The target was a bacterial nucleotidyltransferase domain-containing protein.

Target sequence: MNWKLFRPRRSAPRGRRSIPDRKPDSEKQMVSEDKINEAVRRIVEGFHPVRVILFGSHARGTADEMSDVDLLILHPLDGSMTRRQLTTAMDNALYGLSLPRDIVVMTPEEFESERDIPGTVARPAWLQGKVLYDCAA

Starting antibody Fv, with heavy (HC) and light (LC) chains each numbered sequentially: VH: EVQLQQSGGELAKPGASVKMSCKSSGYTFTDYEMHWAKQAAGAGLEWIGYILPLKDKIAYNAAFKGKATLAADKSSSTAYMAAAALTSEDSAVYYCARLSDDGLDYWGQGTTLTVSS VL: DVLMTQAPLTLPVSLGDQASISCRSSQALVTSKGISALEWYLQKPGQSPALLIYKVSNRFSGVPDRFSGSGSGTDFTLKISRVEAEDLGVYYCFQAQKKPLTFGGGTKLEIK

Predicted structure:
């Protein structure tokens, strides 16, 4: 599955992708790309992060039906919210999506300093992650 | 099996340059940082820097900037370290080592550099 | 730079003794998520260094359970519960947290 970089719309929204009349059995094993794209949209539009990175088994192409979708969100922490409060707010924004997920929030500065350190979340996200949104793109 | 095979020992004159190699096998060369360390006779280990081919990234210990140059050849899975303007203080064993999430998990056998005075 | 200070510099033991090696860092080795990239290496005579312990307390594959690592912040310890002849050599701590990456000065484990 090739992930596309999300770009916020500046004009009328694109139409929804149509669903086939009958779904093959293989769809029951994988989290829908549409759900991941919708999660990214809600996070970007609701929180204006610096970057959204898909990592873990879904980024490597090794996900199974038990795998969470691992999202690393680069966002500043300016003192108005704690990391926990921001993470919870982002997770709440995904309510009703039926997406098994794990949301991790880091500042851009933490990401830059930790991506070189073995055993951190930032490192596999940097080495093997797929950038789904970047505010500078 | 992961293996790092380093080039043979070098004898050099002061002011010369040397280029040593570290050929890897048994893993995807480009996915891992290759680190280099120096160990002078009777001394401990000193970190030189690394190269990460996947991201085209090189980092140096400031103490070795201008002395050491790191490179990689992806097609032969070989990392290189060159050292310039050699002095007797550059005489040491030089190691390459692969960095994984477990640390520097595989090391080359070392290349001995002797710079005549 | 993060200075790594080991003690003792030389540790004479009898086979079967417990050994304990200290490593102190000049700066705390912790990320926002509590990770400490603190590692221990053994260099046996005439050999390359070999990884023993990573992330303070995790034994690398094939390392006997008589080796244990502990510590946090700036203070770290390697223990060998019963020293065997194959354990002799120089032990280095190493931090991979902050550039430049730095080794301790080494502790030579030797027979009395």
């Amino acid at each position: 599955m090739n992930w596309k970089l999300f770009r916020p719309r500046r004009s009328a929204p694109r139409g929804r992708r149509s669903i086939p009349d009958r779904k093959p059995d293989s769809e029951k094993q994988m989290v829908s790309e549409d759900k991941i794209n919708e999660a990214v949209r809600r996070i970007v539009e609701g929180f204006h992060p610096v970057r959204v990175i898909l990592f873990g088994s879904h980024a490597r192409g090794t996900a199974d039906e038990m795998s969470d979708v691992d999202l690393l969100i680069l966002h500043p922490l300016d003192g108005s919210m704690t990391r926990r409060q921001l993470t919870t707010a982002m997770d709440n924004a995904l309510y009703g999506l039926s997406l098994p997920r794990d949301i991790v929030v880091m500042t851009p500065e933490e990401f830059e300093s930790e991506r070189d350190i073995p055993g951190t979340v930032a490192r596999p996200a940097w080495l093997q992650g797929k950038v789904l949104y970047d505010c500078a793109a | 099996e992961v293996q790092l095979q380093q080039s043979g020992g070098e004898l050099a004159k002061p002011g010369a340059s040397v280029k040593m190699s570290c050929k890897s096998s048994g893993y995807t060369f480009t996915d891992y940082e290759m680190h280099w360390a120096k160990q002078a006779a009777g001394a401990g280990l000193e970190w030189i820097g690394y190269i990460l081919p996947l991201k085209d990234k090189i980092a140096y210990n400031a103490a070795f900037k201008g002395k050491a140059t790191l490179a990689a050849d992806k097609s032969s899975s070989t990392a290189y370290m060159a050292a310039a303007a050699l002095t007797s203080e550059d005489s040491a064993v030089y190691y390459c080592a692969r960095l994984s999430d477990d640390g520097l998990d595989y090391w080359g056998q070392g290349t001995t550099l002797t710079v005549s005075s | 730079d993060v200075l790594m200070t080991q003690a003792p510099l030389t540790l004479p033991v009898s086979l079967g003794d417990q050994a304990s090696i200290s490593c102190r860092s000049s700066q705390a080795l912790v990320t926002s998520k509590g990770i400490s990239a603190l590692e221990w290496y053994l260099q046996k005579p005439g050999q390359s260094p070999a990884l023993l312990i990573y992330k303070v307390s995790n034994r690398f594959s094939g390392v006997p359970d008589r080796f244990s690592g502990s510590g946090s912040g700036t203070d770290f310890t390697l223990k060998i519960s019963r020293v065997e002849a194959e354990d002799l050599g120089v032990y280095y701590c190493f931090q991979a947290q902050k550039k430049p990456l730095t080794f301790g000065g080494g502790t030579k484990l030797e027979i009395k």

All structures and outcomes here were computational predictions, untested by experiment.

## Candidate 1

Per the run's predictions, HC L52→I with HC D101→G appeared to compromise binding. In CDR-H2, L52 had rested against target W126, while D101 in CDR-H3 had grazed target P118, G119 and R123. Isoleucine branches closer to the backbone and glycine adds flexibility, so either might have disturbed the fit, but the candidate had no reliable pose to inspect.

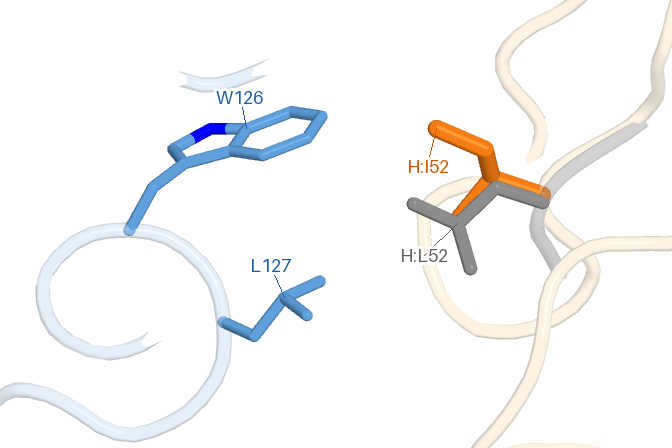
HC L52→I overlaid on the earlier pose near target W126 and L127, with the old side chain gray, the new one orange and target residues blue. Only one of the repeated predictions is pictured each time, with dashes for its possible hydrogen bonds; the discussion ignores those that don't recur across predictions.

## Candidate 2

Our model estimated that LC T31→L with LC S32→G diminished binding. Both CDR-L1 residues had engaged target E114, T31 by packing and S32 by a hydrogen bond. The candidate could not be placed with confidence; removing both hydroxyls beside a carboxylate was a plausible cause.

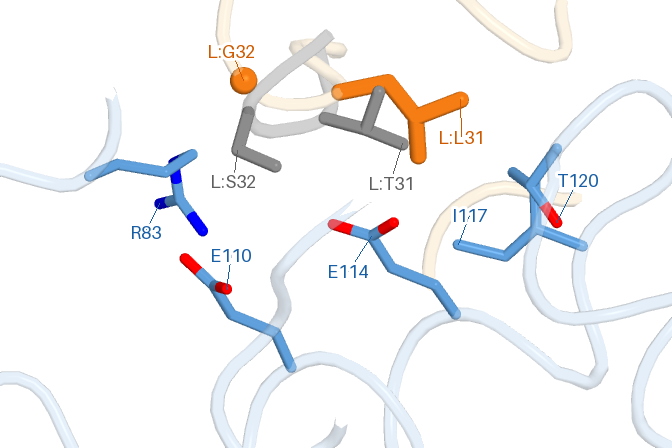
LC T31→L and S32→G overlaid on the earlier pose near target R83, E110 and E114.

## Candidate 3

With HC K55→V and LC S32→Q, predicted affinity was lower than the current lead's. K55 in CDR-H2 had hydrogen-bonded to the backbone of target W126 and lain against W126 and L127. Valine lacks that reach and side-chain donor, while glutamine may have been too long to reproduce serine's bond to target E114. No dependable pose emerged.

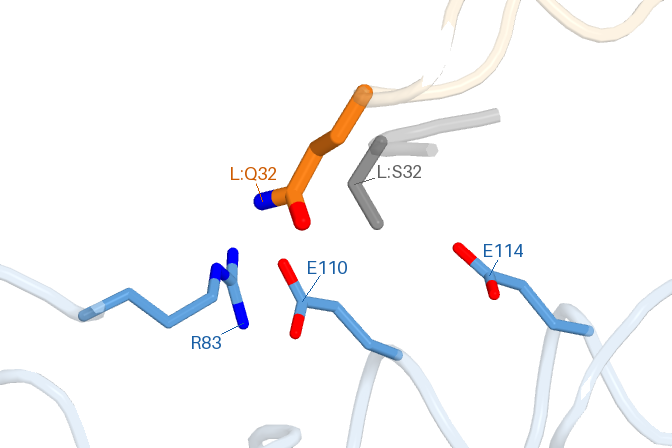
LC S32→Q overlaid on the earlier pose near target R83, E110 and E114.

## Candidate 4

In the run's predictions, HC E33→K with HC K57→Y appeared to weaken binding. E33 in CDR-H1 had formed a salt bridge with target R123, and K57 in CDR-H2 another with target D116. The pose became uncertain, probably because neither replacement could keep its bridge and lysine would repel R123.

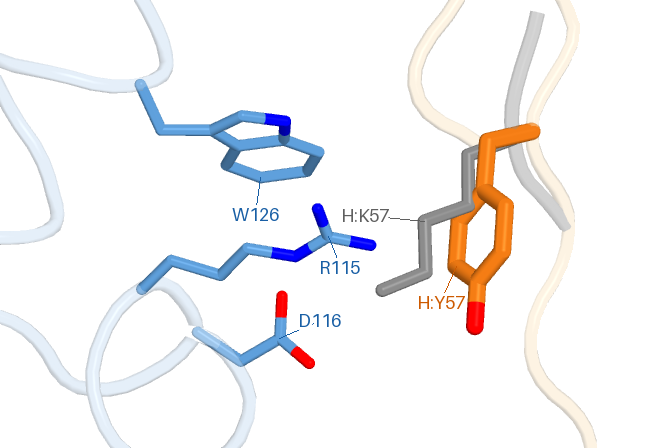
HC K57→Y overlaid on the earlier pose near target R115, D116 and W126.

## Candidate 5

Our model estimated that HC K57→R with LC K33→Q boosted binding greatly. Arginine kept lysine's bridge to target D116, its packing on W126 and its proximity to the like-charged R115. In CDR-L1, K33 had sat near the positive target R83, whereas neutral glutamine only brushed R83 and the V104–M106 strand. HC D101 also gained contact with target G119, and LC S32 with E110.

Relieved repulsion or arginine's broader charged group could have explained the gain; neither was tested alone. This became the current lead.

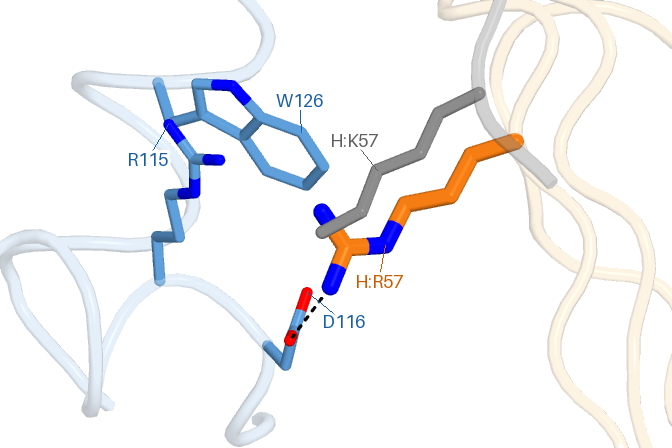
HC K57→R with target R115, D116 and W126.

## Candidate 6

For HC L99→E with LC K55→H, predicted affinity fell below the current lead's. The CDR-H3 glutamate kept leucine's contact with target P118 and added a salt bridge to R123. In CDR-L2, where lysine had skimmed target G119, histidine packed against it and hydrogen-bonded to the P118 backbone. These added contacts did not explain the decline, though burying a charge beside proline may have been costly.

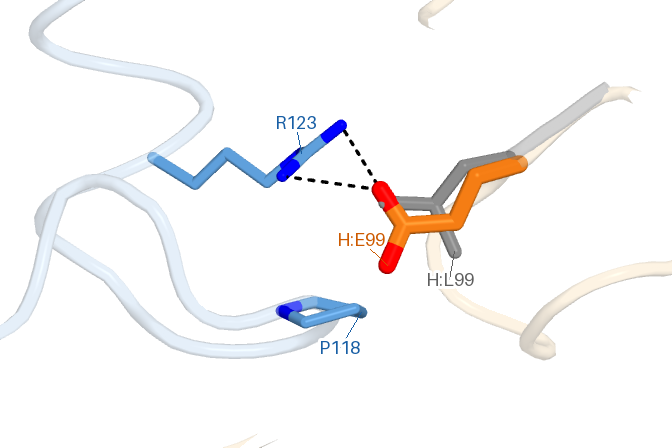
HC L99→E with target P118 and R123.

## Candidate 7

Per the run's predictions, HC E33→D with LC N58→D appeared to boost binding. The shorter aspartate retained the bridge to target R123 without crowding the like-charged D116, which may have helped. LC 58 in CDR-L2 had no lasting target contact in either form. Target D116 gained a hydrogen bond from HC Y50 and packing from LC K99, while HC D101 lost its packing on G119. Both mutations were carried forward.

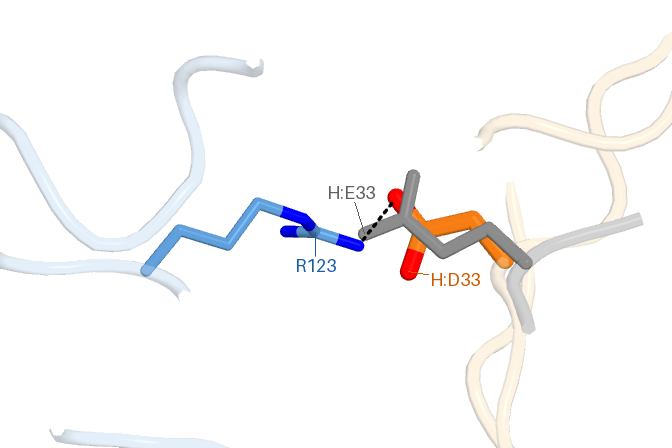
HC E33→D with target R123.

## Candidate 8

Our model estimated that HC G103→I with LC K99→I diminished binding sharply. K99 in CDR-L3 had packed against target D116 and formed a salt bridge that isoleucine cannot make. G103 had no stable contact, but a branched side chain might have distorted CDR-H3. Without a trustworthy pose, the two explanations stayed open.

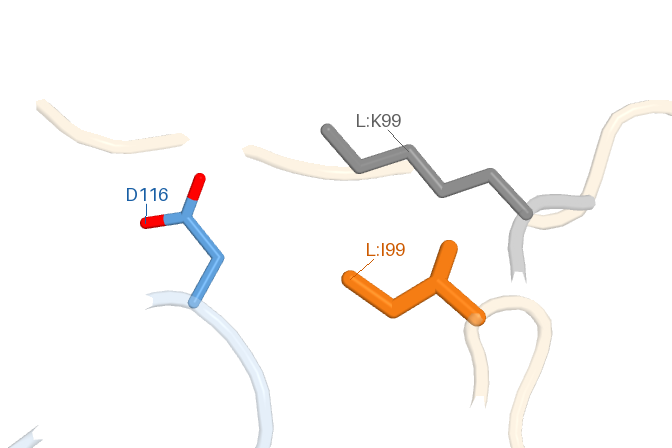
LC K99→I with target D116.

## Candidate 9

With HC D101→Y and LC E39→L, predicted affinity was higher than the current lead's. Where aspartate had only grazed the target, tyrosine packed against R123, P124, L127 and Q128, hydrogen-bonded to Q128 and made a backbone-to-backbone bond with G119. LC 39 in CDR-L1 lost its faint contact with target P118.

The pose shifted. HC L54 gained packing on target L127, and HC L99 gained packing and a backbone hydrogen bond with R123. The HC Y50 bond to target D116 disappeared, as did packing by LC Q97 on I117 and LC K99 on D116. A ring covering the target helix was the likeliest benefit, although L39 may have contributed. This became the current lead.

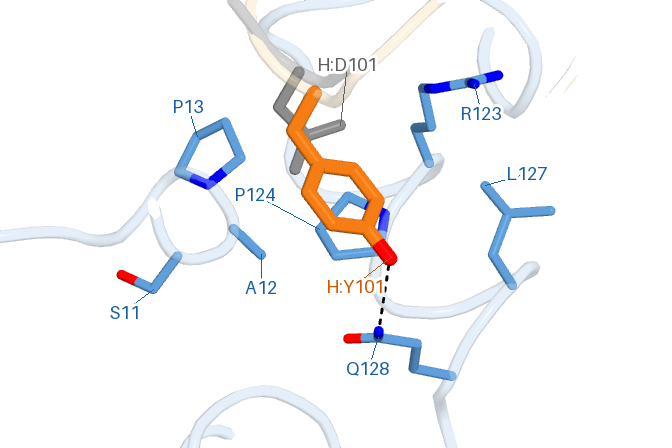
HC D101→Y, with the old binder overlaid on the new pose, near target R123, P124, L127 and Q128.

## Candidate 10

In the run's predictions, HC Y106→Q with LC F60→L appeared neutral for binding. Neither position, in CDR-H3 and CDR-L2 respectively, held a persistent target contact before or after, suggesting that both rings were dispensable. The current lead stood.

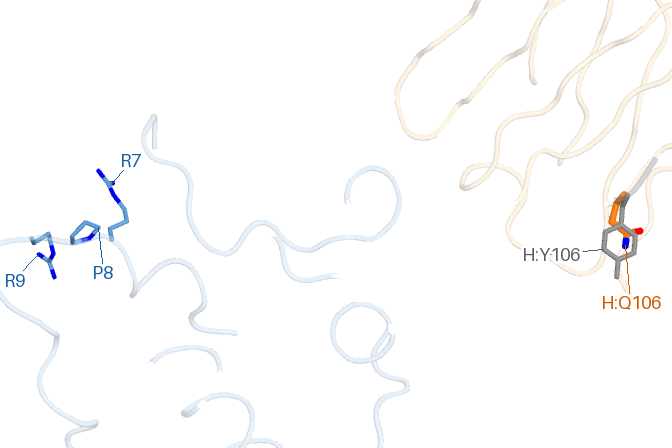
HC Y106→Q with target R7, P8 and R9.

## Candidate 11

Our model estimated that HC D33→E with HC Y106→G left binding about unchanged. Glutamate preserved the bridge to target R123, and position 106 remained out of steady contact. In this background the charge at HC 33 seemed to matter more than its length, which cautioned against crediting aspartate alone in candidate 7. Neither mutation was kept.

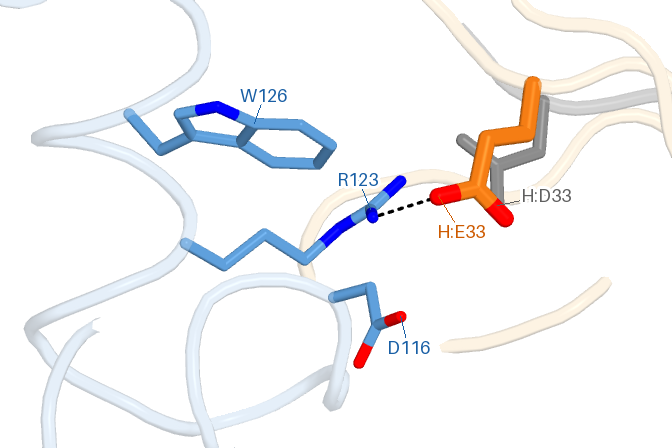
HC D33→E with target D116, R123 and W126.

## Candidate 12

For HC Y106→R with LC F60→W, predicted affinity was similar to the current lead's. Neither the added charge nor the larger ring found a steady partner on the target. HC K55 lost its packing on target L127 at no evident cost, and the current lead was retained.

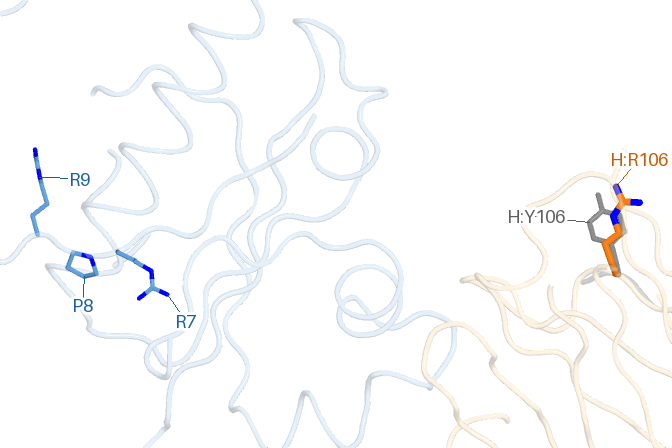
HC Y106→R with target R7, P8 and R9.

## Candidate 13

Per the run's predictions, HC Y101→H with HC D105→P appeared to compromise binding. Histidine lost tyrosine's packing and hydrogen bonds, merely brushing target P118 and G119. The pose moved: HC L54 left target L127, and HC L99 and S100 lost backbone bonds to R123, though LC Q97 regained I117. The smaller, more polar ring probably covered the helix poorly, but proline at the non-contacting position 105 could also have reshaped CDR-H3.

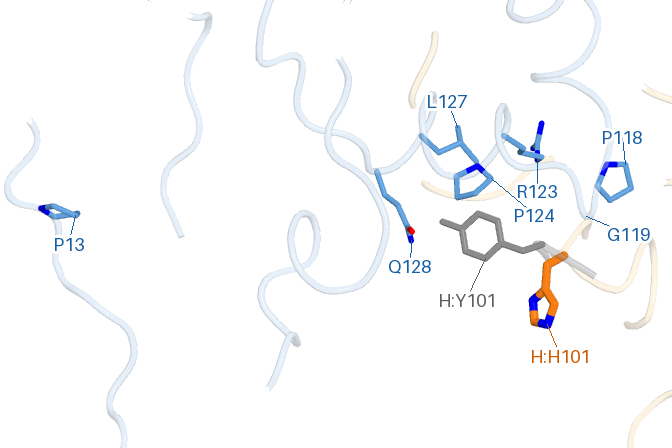
HC Y101→H with target P118, G119, R123, P124, L127 and Q128.

## Candidate 14

Our model estimated that HC D31→E with LC S61→N made little difference to binding. Either acid in CDR-H1 only skimmed target L127, while asparagine in CDR-L2 turned a glancing contact with target F6 into packing. HC Y101 gained packing on target G119 and LC Q97 on I117, but HC L99 and S100 lost their hold on R123. These changes may have cancelled out, and neither mutation was adopted.

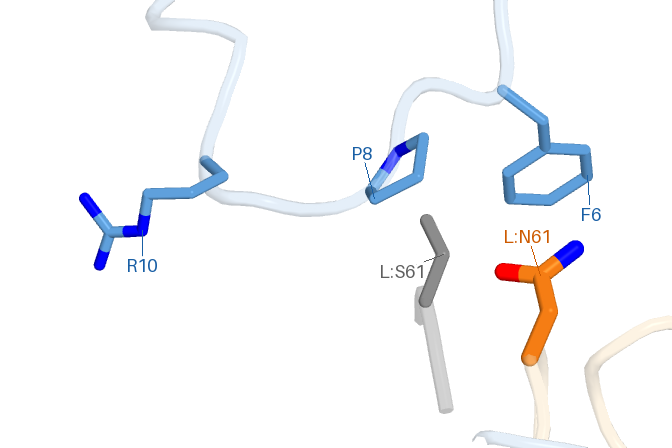
LC S61→N with target F6, P8 and R10.

## Candidate 15

With LC S32→Q and LC K55→E, predicted affinity was far lower than the current lead's. Glutamine kept serine's packing on target E110 and backbone bond to E114, but lost the other E114 hydrogen bond. Glutamate scarcely reached target G119, where lysine had packed. As the pose shifted, HC D33 neared the like-charged target D116, and HC L54 and K55 lost their packing on L127. Every replacement of LC S32 or LC K55 had accompanied a decline, suggesting that both mattered, though none was tested singly.

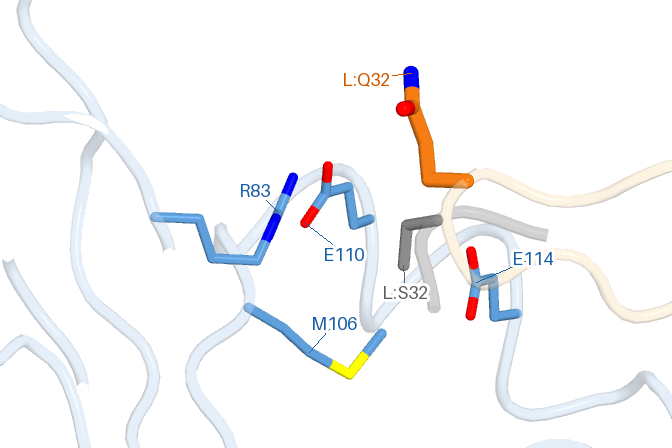
LC S32→Q with target R83, M106, E110 and E114.

## Candidate 16

In the run's predictions, HC G103→P with HC Y106→H appeared to compromise binding severely. Proline grazed target P118 as glycine had, position 106 still made no steady contact, and HC Y101 lost its packing on target R123. Those small changes hardly explained the drop. Position 106 had tolerated three other residues, whereas both G103 replacements accompanied large losses, so CDR-H3 probably relied on glycine's backbone freedom.

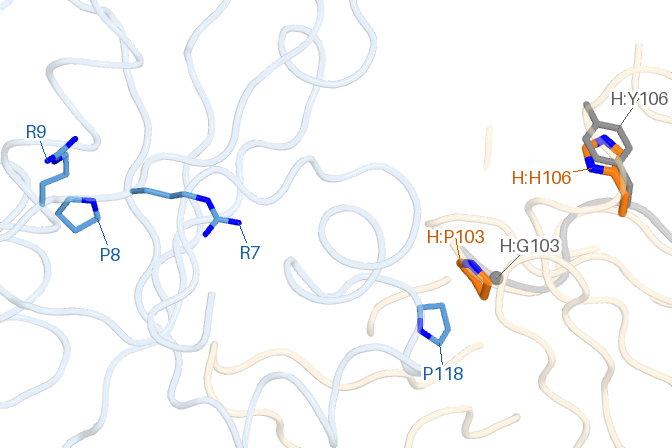
HC G103→P and Y106→H with target R7, P8, R9 and P118.

## The final design and what the target favored

Candidate 9 was the best overall, with a confidently modelled interface and far better predicted binding than the start. It carried HC E33→D, K57→R and D101→Y, and LC K33→Q, E39→L and N58→D.

Final sequence: VH: EVQLQQSGGELAKPGASVKMSCKSSGYTFTDYDMHWAKQAAGAGLEWIGYILPLKDRIAYNAAFKGKATLAADKSSSTAYMAAAALTSEDSAVYYCARLSYDGLDYWGQGTTLTVSS VL: DVLMTQAPLTLPVSLGDQASISCRSSQALVTSQGISALLWYLQKPGQSPALLIYKVSDRFSGVPDRFSGSGSGTDFTLKISRVEAEDLGVYYCFQAQKKPLTFGGGTKLEIK

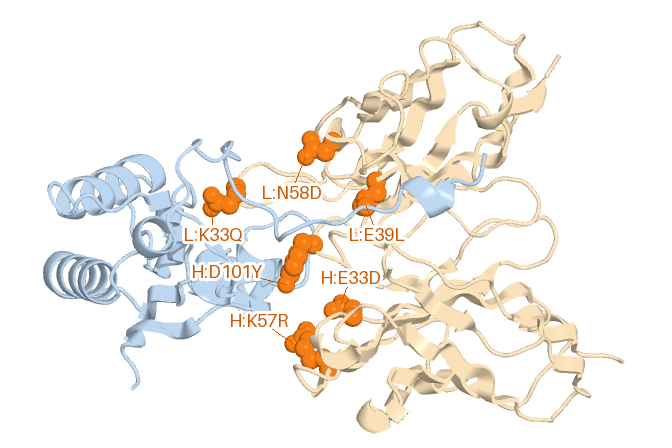
The final complex, with the target pale blue, the binder pale orange and side chains differing from the start as orange spheres.

The predictions favored a binder spanning target E110 to Q128, with matched charges: an acid of either length at HC 33 for R123, and bases at HC 57 and LC 99 for D116. On the target's R123–Q128 helix, they favored tyrosine at HC 101, leucines at HC 52 and 54, and a long donor such as lysine at HC 55. Around target P118 and G119, the best design kept leucine at HC 99, lysine at LC 55, and the small nonpolar contacts of LC I35 and A96. Target E114 appeared to suit the short hydroxyl-bearing LC T31 and S32, and R83 a neutral neighbor at LC 33.

The predictions argued against breaking the salt bridges, placing like charges together, replacing HC G103, or assuming that an extra polar contact would help. HC 106 and LC 60 offered little to gain. Because mutations came in pairs, these preferences for individual residues remained inferences.